Replacements in a nanobody against a Flavobacteriaceae DUF493 protein

The target is a DUF493 domain-containing protein from a Flavobacteriaceae bacterium.

Target sequence: MSNNTADEFYEKLKKQLDELNVWPSIYPFKFILPNDVEKHEQLKNCFHDLDAKIAVKTSKTKKYFSFTILVEMPNADAIIDKYKEVTKIDGIISL

Starting nanobody (both chains are numbered sequentially): QVQLVQSGGGLVQAGGSLRLSCAASVRISSLASVGWYRQAPGKQRELVADIDAIGRERYADSGKGRFTISRDNAKNTVYLQMNRLKPEDTAVYYCHAVYFDGDVGEAWGQGTQVTVSS

Modelled complex:
Amino acid sequence: MSNNTADEFYEKLKKQLDELNVWPSIYPFKFILPNDVEKHEQLKNCFHDLDAKIAVKTSKTKKYFSFTILVEMPNADAIIDKYKEVTKIDGIISL
Amino acid sequence: QVQLVQSGGGLVQAGGSLRLSCAASVRISSLASVGWYRQAPGKQRELVADIDAIGRERYADSGKGRFTISRDNAKNTVYLQMNRLKPEDTAVYYCHAVYFDGDVGEAWGQGTQVTVSS
């Protein structure tokens, strides 16, 4: 993997999203966070004004929480903006 | 169970380079994240670099600009290229993965010693 610029990474992601989807559509964001309530609230706050359906599962060891966030998204750019916002949460893993 | 088998490492002079390898028992692309931690004697294990499932790379400040993480999906292997090594980089380096198979799990490699002499 030779691409180190964030812009090049997101342009590739945009192309893939547009190839696989017709907009608008329900997009299933999926994230993993460590067991840290403040980070969990930060993630939920990123989606609070989007009428999102959030399902949370705790790992058996309780070290990790997975979040499935279903929300209607208008286009790939909106999805990418959301990824850029949530990556500011330290330790977040995007699926 | 995801298994991670490490190779590489060893003794190198300051300013030198090493490449660490980590082979996974599953497709690398199926992991939620995969990367490297290190632990020096008497210190806590700390993140060095990782890649998540959408392909985003993260680097700790201590190795930023000197270390590059990459993966080879055909070989199910992730690499850490470490350039311009310093004595402060001396540690045991561990491959680490987070995966999802109905539940979130994690796996650790066996560790490899990296020693940087001045």
């Amino acid at each position: 993997m030779s691409n180190n610029t964030a812009d090049e990474f997101y342009e590739k992601l945009k192309k893939q999203l547009d190839e696989l989807n017709v907009w608008p559509s329900i997009y299933p964001f999926k994230f993993i966070l460590p067991n840290d309530v403040e980070k969990h609230e930060q993630l939920k706050n990123c989606f609070h004004d989007l009428d999102a359906k959030i399902a949370v599962k705790t790992s058996k060891t309780k070290k990790y929480f997975s979040f499935t966030i279903l929300v209607e998204m208008p286009n790939a750019d909106a999805i990418i903006d959301k990824y850029k916002e949530v990556t500011k949460i330290d330790g977040i893993i995007s699926l | 169970q995801v298994q991670l088998v490490q190779s590489g490492g060893g003794l190198v002079q300051a300013g030198g380079s090493l490449r660490l390898s980590c082979a996974a028992s599953v497709r690398i692309s199926s992991l939620a994240s995969v990367g490297w931690y290190r632990q020096a004697p008497g210190k806590q294990r700390e993140l060095v670099a990782d890649i998540d499932a959408i392909g985003r790379e993260r680097y700790a400040d201590s190795g930023k600009g000197r270390f590059t993480i990459s993966r080879d999906n055909a070989k199910n292997t992730v690499y850490l290229q470490m350039n311009r090594l310093k004595p402060e980089d001396t540690a045991v380096y561990y491959c680490h993965a987070v995966y999802f198979d109905g539940d979130v799990g994690e796996a650790w490699g066996q560790g490899t010693q990296v020693t940087v002499s001045s």

All structures and binding changes here come from computational prediction, not from lab measurement.

1. R56K is a better predicted binder than the starting nanobody and becomes the working design. In CDR2, arginine touches target F9 and hydrogen bonds to target T87. Lysine gives up F9, stays against T87 and bonds instead to the backbone of target I92, which may suit its compact charged tip. Nearby, binder I54 trades target Y83 for Y10.

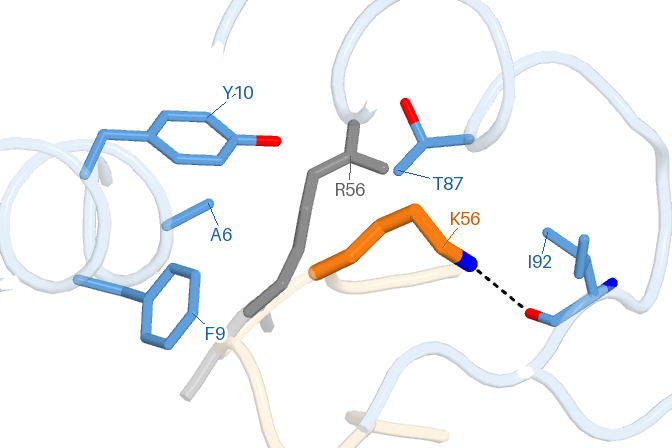
R56K beside target A6, F9, Y10, T87 and I92, with the old side chain gray, the new one orange and target residues blue. These views use one predicted model apiece and draw its polar contacts as dashes; only those that persist from model to model count as bonds in the text.

2. With A53V + Y59Q, predicted binding is weaker, and neither is kept. Binder A53 rests against target L95, whereas valine only grazes target F9 and S94, and binder D52 loses its hydrogen bond to the S94 backbone. Binder position 59 makes no lasting contact either way, so crowding by the branched valine is the likelier cause, though the pair leaves that unproven.

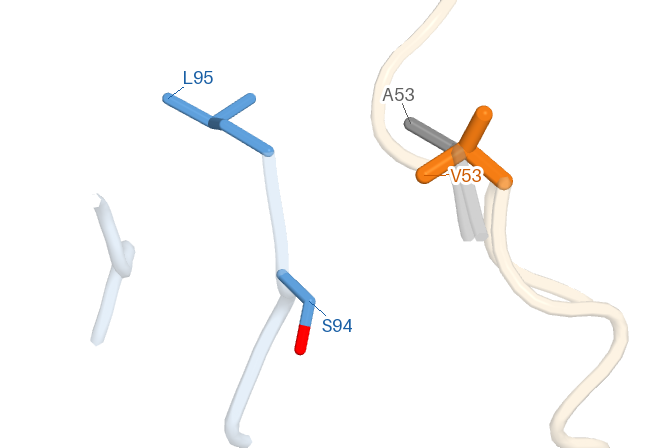
A53V with target S94 and L95.

3. G105S is expected to enhance affinity and joins the working design. The contacts don't explain this: neither residue at this CDR3 position engages the target, and binder K56 and G102 lose hydrogen bonds to target I92 and K57, respectively. Serine is less flexible than glycine and might steady the loop.

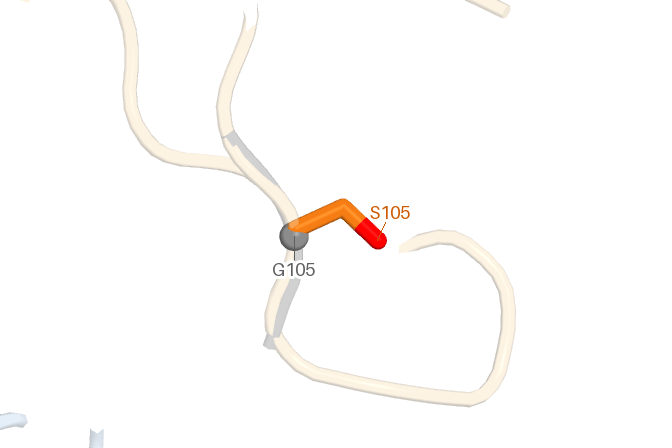
G105S, with no target residue close enough to be drawn.

4. A32G + D103W is a much poorer predicted binder and is dropped. Binder D103 lies against target S59 and K60 and hydrogen bonds to the K60 backbone, while tryptophan merely brushes target T58. In CDR1, glycine removes a methyl group near target L95, and the binder's D52 bond to target S94 also goes. Either replacement could be responsible.

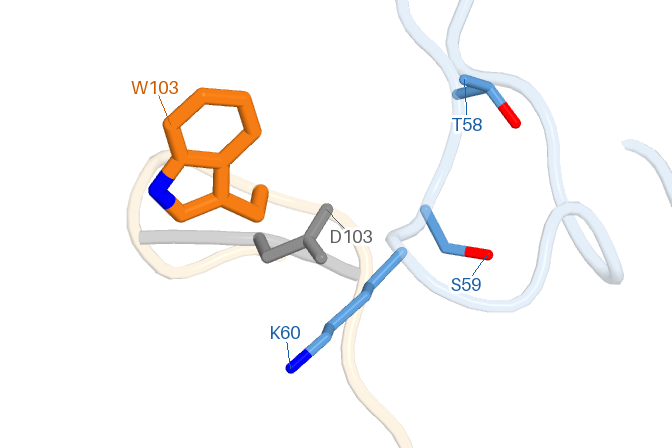
D103W with target T58, S59 and K60.

5. Predicted binding is far weaker for I54S, so isoleucine stays. This CDR2 side chain nestles among target F9, Y10, Y83, S94 and L95, a largely aromatic and hydrophobic pocket. With serine, the nanobody cannot be placed reliably on the target at all. A small polar group presumably leaves the pocket unfilled, which points to I54 as an anchor.

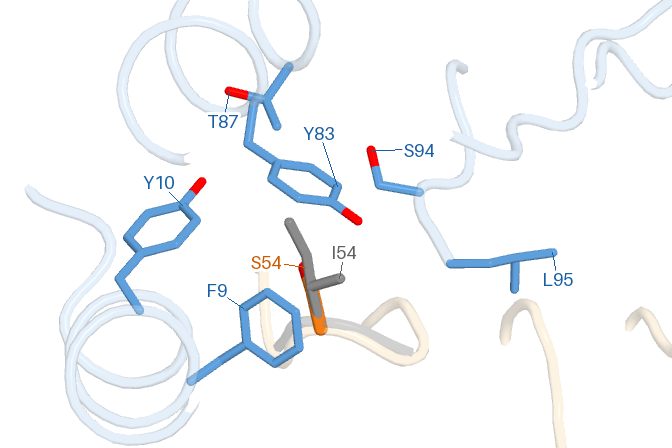
I54S laid onto the earlier design's pose, with target F9, Y10, Y83, T87, S94 and L95.

6. E57L + F100D gives stronger predicted binding, and both enter the working design. In CDR3, F100 leans on target K30, I32 and L95, and aspartate exchanges those contacts for a salt bridge with K30. Binder residue 57 only skims target N3 before and after. Binder A32 settles against L95 and K56 regains its bond to target I92, while binder R58 loses a salt bridge to target D90. The new charge pair is a plausible source of the gain, but it is not tested alone.

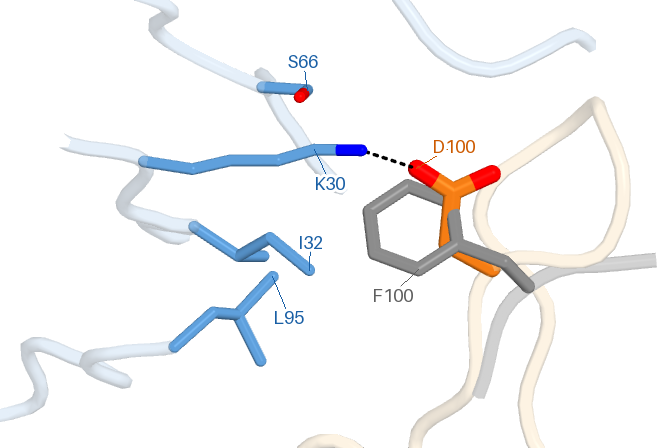
F100D with target K30, I32, S66 and L95.

7. A53I is expected to reduce affinity sharply and is not kept. Alanine touches target L95 while its backbone hydrogen bonds to that of target S94. Isoleucine keeps only a contact with S94, and the neighboring bond from binder D52 to S94 disappears too. The extra bulk seems to hold CDR2 away from the target's C-terminal backbone.

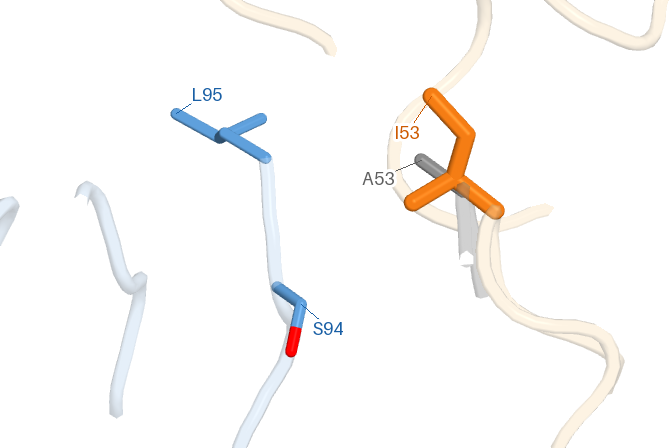
A53I with target S94 and L95.

8. S33Y + D100N makes a far poorer predicted binder, leaving the working design unchanged. Tyrosine touches target I93 just as serine does, but neutral asparagine cannot keep the salt bridge with target K30. The nanobody docks differently, and binder I54 loses target Y10 and L95. New CDR3 contacts, including a salt bridge from D103 to target K57, do not compensate. The lost charge, the bulky ring or both may be to blame.

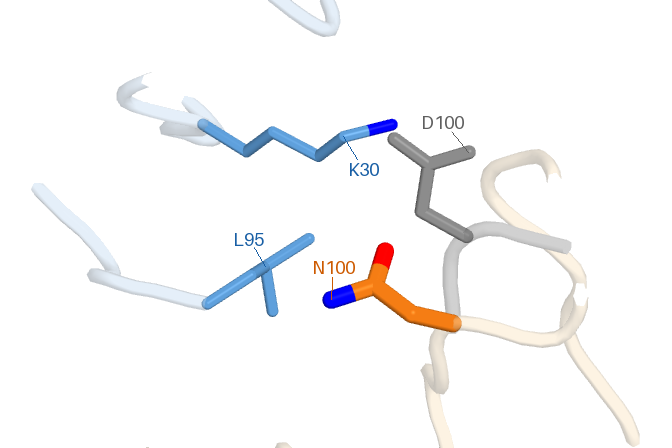
D100N with target K30 and L95, the old binder laid onto the new pose.

9. G55D weakens predicted binding and is set aside. This CDR2 glycine sits lightly by target T5 and A6, and aspartate presses against T5 and F9 without finding a charged partner. Putting a carboxylate beside an aromatic ring may cost more than the contact returns, or the loop may need glycine's backbone freedom.

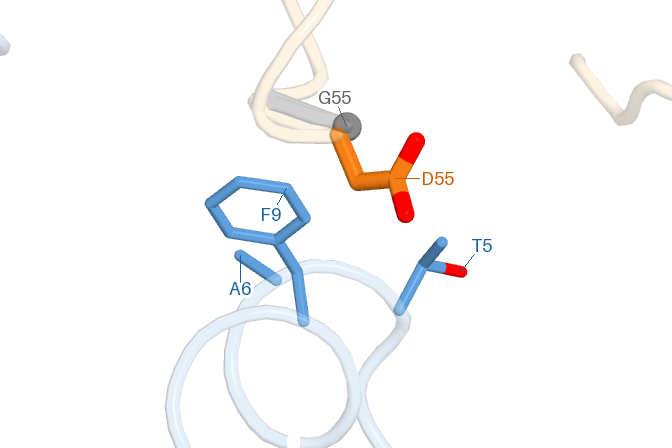
G55D with target T5, A6 and F9.

10. I54F is expected to cut affinity substantially, so it is discarded. Phenylalanine reaches the same target residues as isoleucine: F9, Y10, Y83, S94 and L95. However, binder D52 and A53 both lose their hydrogen bonds to the S94 backbone, despite new bonds from binder K56 to target T87. The ring probably props the loop away from S94. Taken with I54S, this suggests the pocket selects for size and shape as well as hydrophobicity.

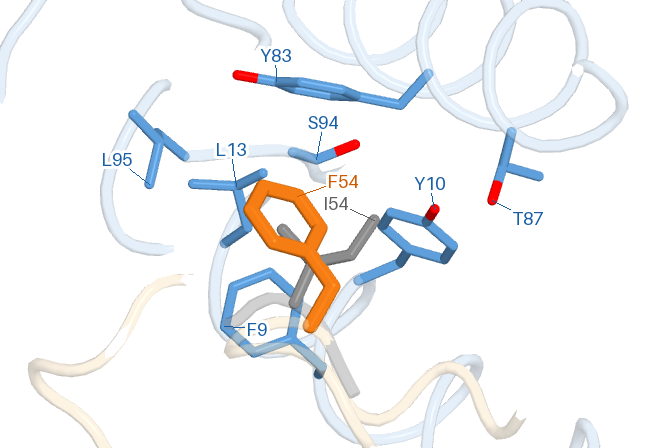
I54F with target F9, Y10, L13, Y83, T87, S94 and L95.

11. For A32D, predicted binding is much weaker, and alanine is retained. The CDR1 methyl group rests on target L95, while aspartate contacts both L95 and target I32. That places a charge against two hydrophobic side chains, where shedding its water is likely to be costly. Binder I54 also loses target Y10, and K56 loses its bond to target I92.

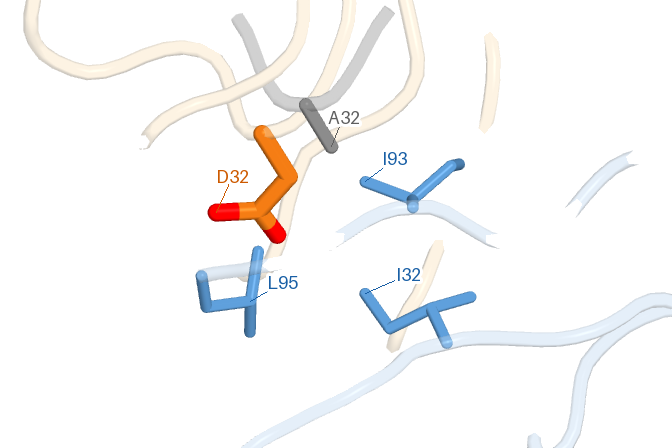
A32D with target I32, I93 and L95.

12. K56F + L57E leaves predicted binding about the same, and the working design stands. Phenylalanine keeps the contact with target T87 but cannot hydrogen bond to target I92. The restored glutamate has no stable partner, and binder R58 recovers its salt bridge to target D90. Neither K56 nor L57 looks indispensable, although opposing effects could be cancelling.

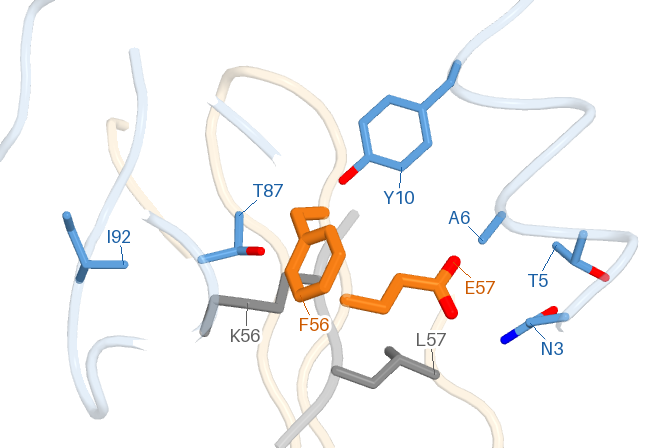
K56F + L57E with target N3, T5, A6, Y10, T87 and I92.

13. V104I is about as good a predicted binder as the working design and is not adopted. The CDR3 valine sits against target I32 and Y64. Isoleucine keeps both and adds target K57, S59, F65 and S66, while binder D100 gains a salt bridge to K57. There appears to be room for another carbon, but a wider footprint brings no clear benefit.

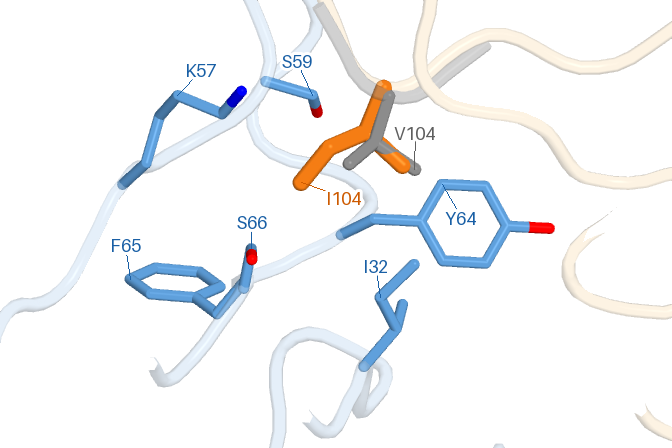
V104I with target I32, K57, S59, Y64, F65 and S66.

14. G55R is a poorer predicted binder, so glycine remains. Arginine lies against target F9, replacing glycine's faint contact with target T5 and A6. Since both charges fare worse here, the sign is unlikely to be the issue. The loop may prefer no side chain, or at least no charged one.

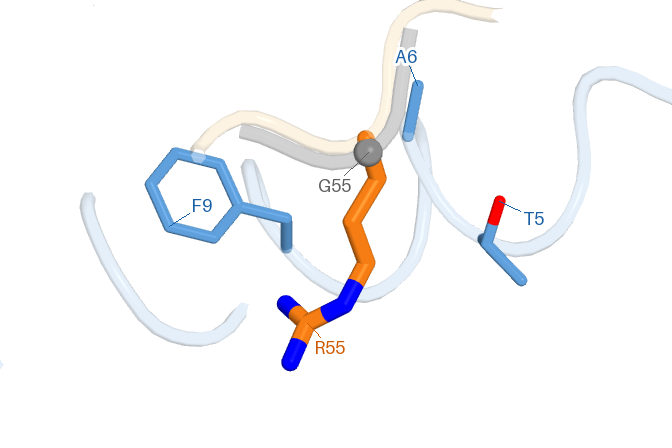
G55R with target T5, A6 and F9.

15. R58K + D100E is expected to reduce affinity and is not carried forward. Glutamate preserves the salt bridge with target K30, touches target I32 and hydrogen bonds to target S66. Binder R58 only skirts target D90 and G91, whereas K58 bonds to the target I92 backbone as binder K56 lets go of it. Binder I54 also loses target Y10. The lysines may compete for one acceptor, or the longer acid may nudge the interface out of place.

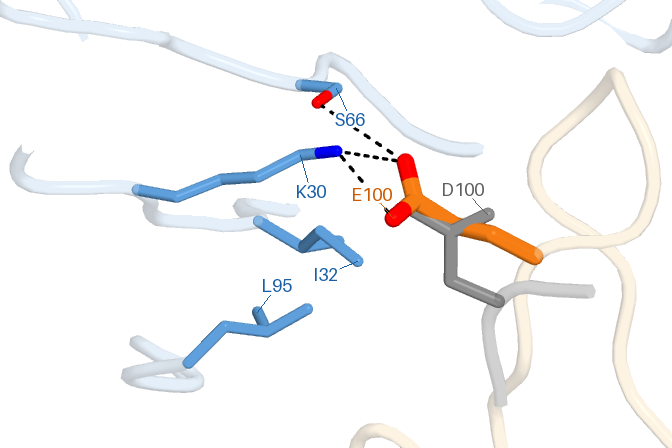
D100E with target K30, I32, S66 and L95.

16. With A53R, predicted binding is far weaker, and the mutant is dropped. Arginine still touches target L95 and adds a hydrogen bond to its backbone. Yet the bonds from binder residues 52 and 53 to target S94 are lost, as is the contact between binder A32 and L95. Valine, isoleucine and arginine all disrupt the D52 bond, suggesting that size matters more here than polarity.

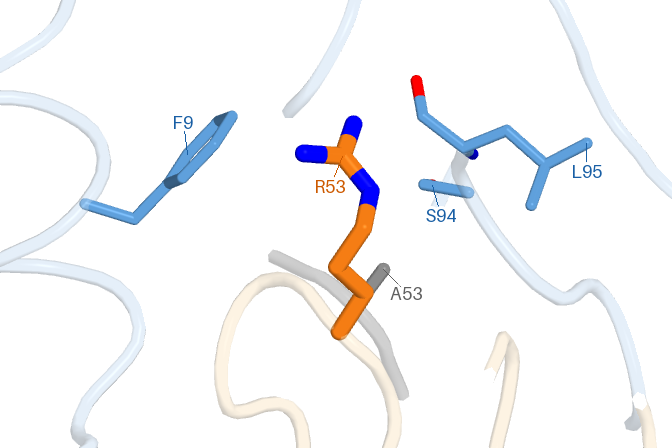
A53R with target F9, S94 and L95.

The best design overall carries R56K + E57L + F100D + G105S. It is a much better predicted binder than the starting nanobody, and its interface is modelled with confidence.

Final sequence: QVQLVQSGGGLVQAGGSLRLSCAASVRISSLASVGWYRQAPGKQRELVADIDAIGKLRYADSGKGRFTISRDNAKNTVYLQMNRLKPEDTAVYYCHAVYDDGDVSEAWGQGTQVTVSS

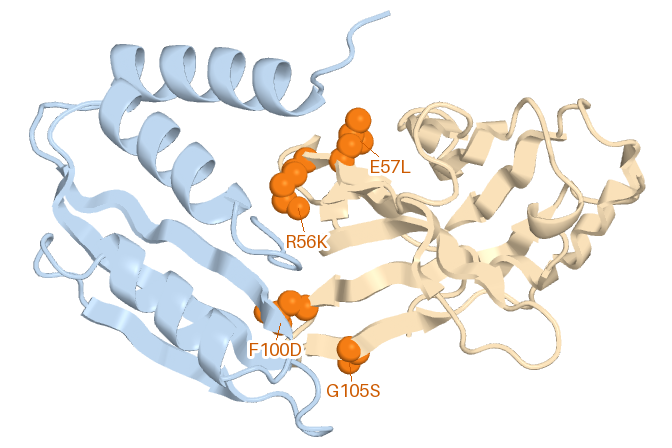
The whole final complex, with the target pale blue, the binder pale orange and side chains that differ from the start as orange spheres.

Against this target, the predictions favor a close fit between CDR2 and the C-terminal residues. Binder D52 and the backbone of A53 hydrogen bond to target S94, with alanine preferred over every larger residue tried at 53. I54 fills the pocket by target F9, Y10, Y83 and L95 better than serine or phenylalanine, and glycine is favored at 55. K56, reaching target T87 and I92, outperforms arginine, though that position seems more forgiving. In CDR1, the small A32 and S33 rest on target L95 and I93.

In CDR3, the favored design has aspartate at 100 opposite target K30, D103 bonded to the backbone of target K60, and E106 paired with target K63 and Y64. V98 and either valine or isoleucine at 104 cover target Y64, and serine is preferred to glycine at 105. The predictions argue against extra bulk at binder 53 or 54, charge at 32 or 55, and added contacts that come at the expense of the hydrogen bonds to target S94.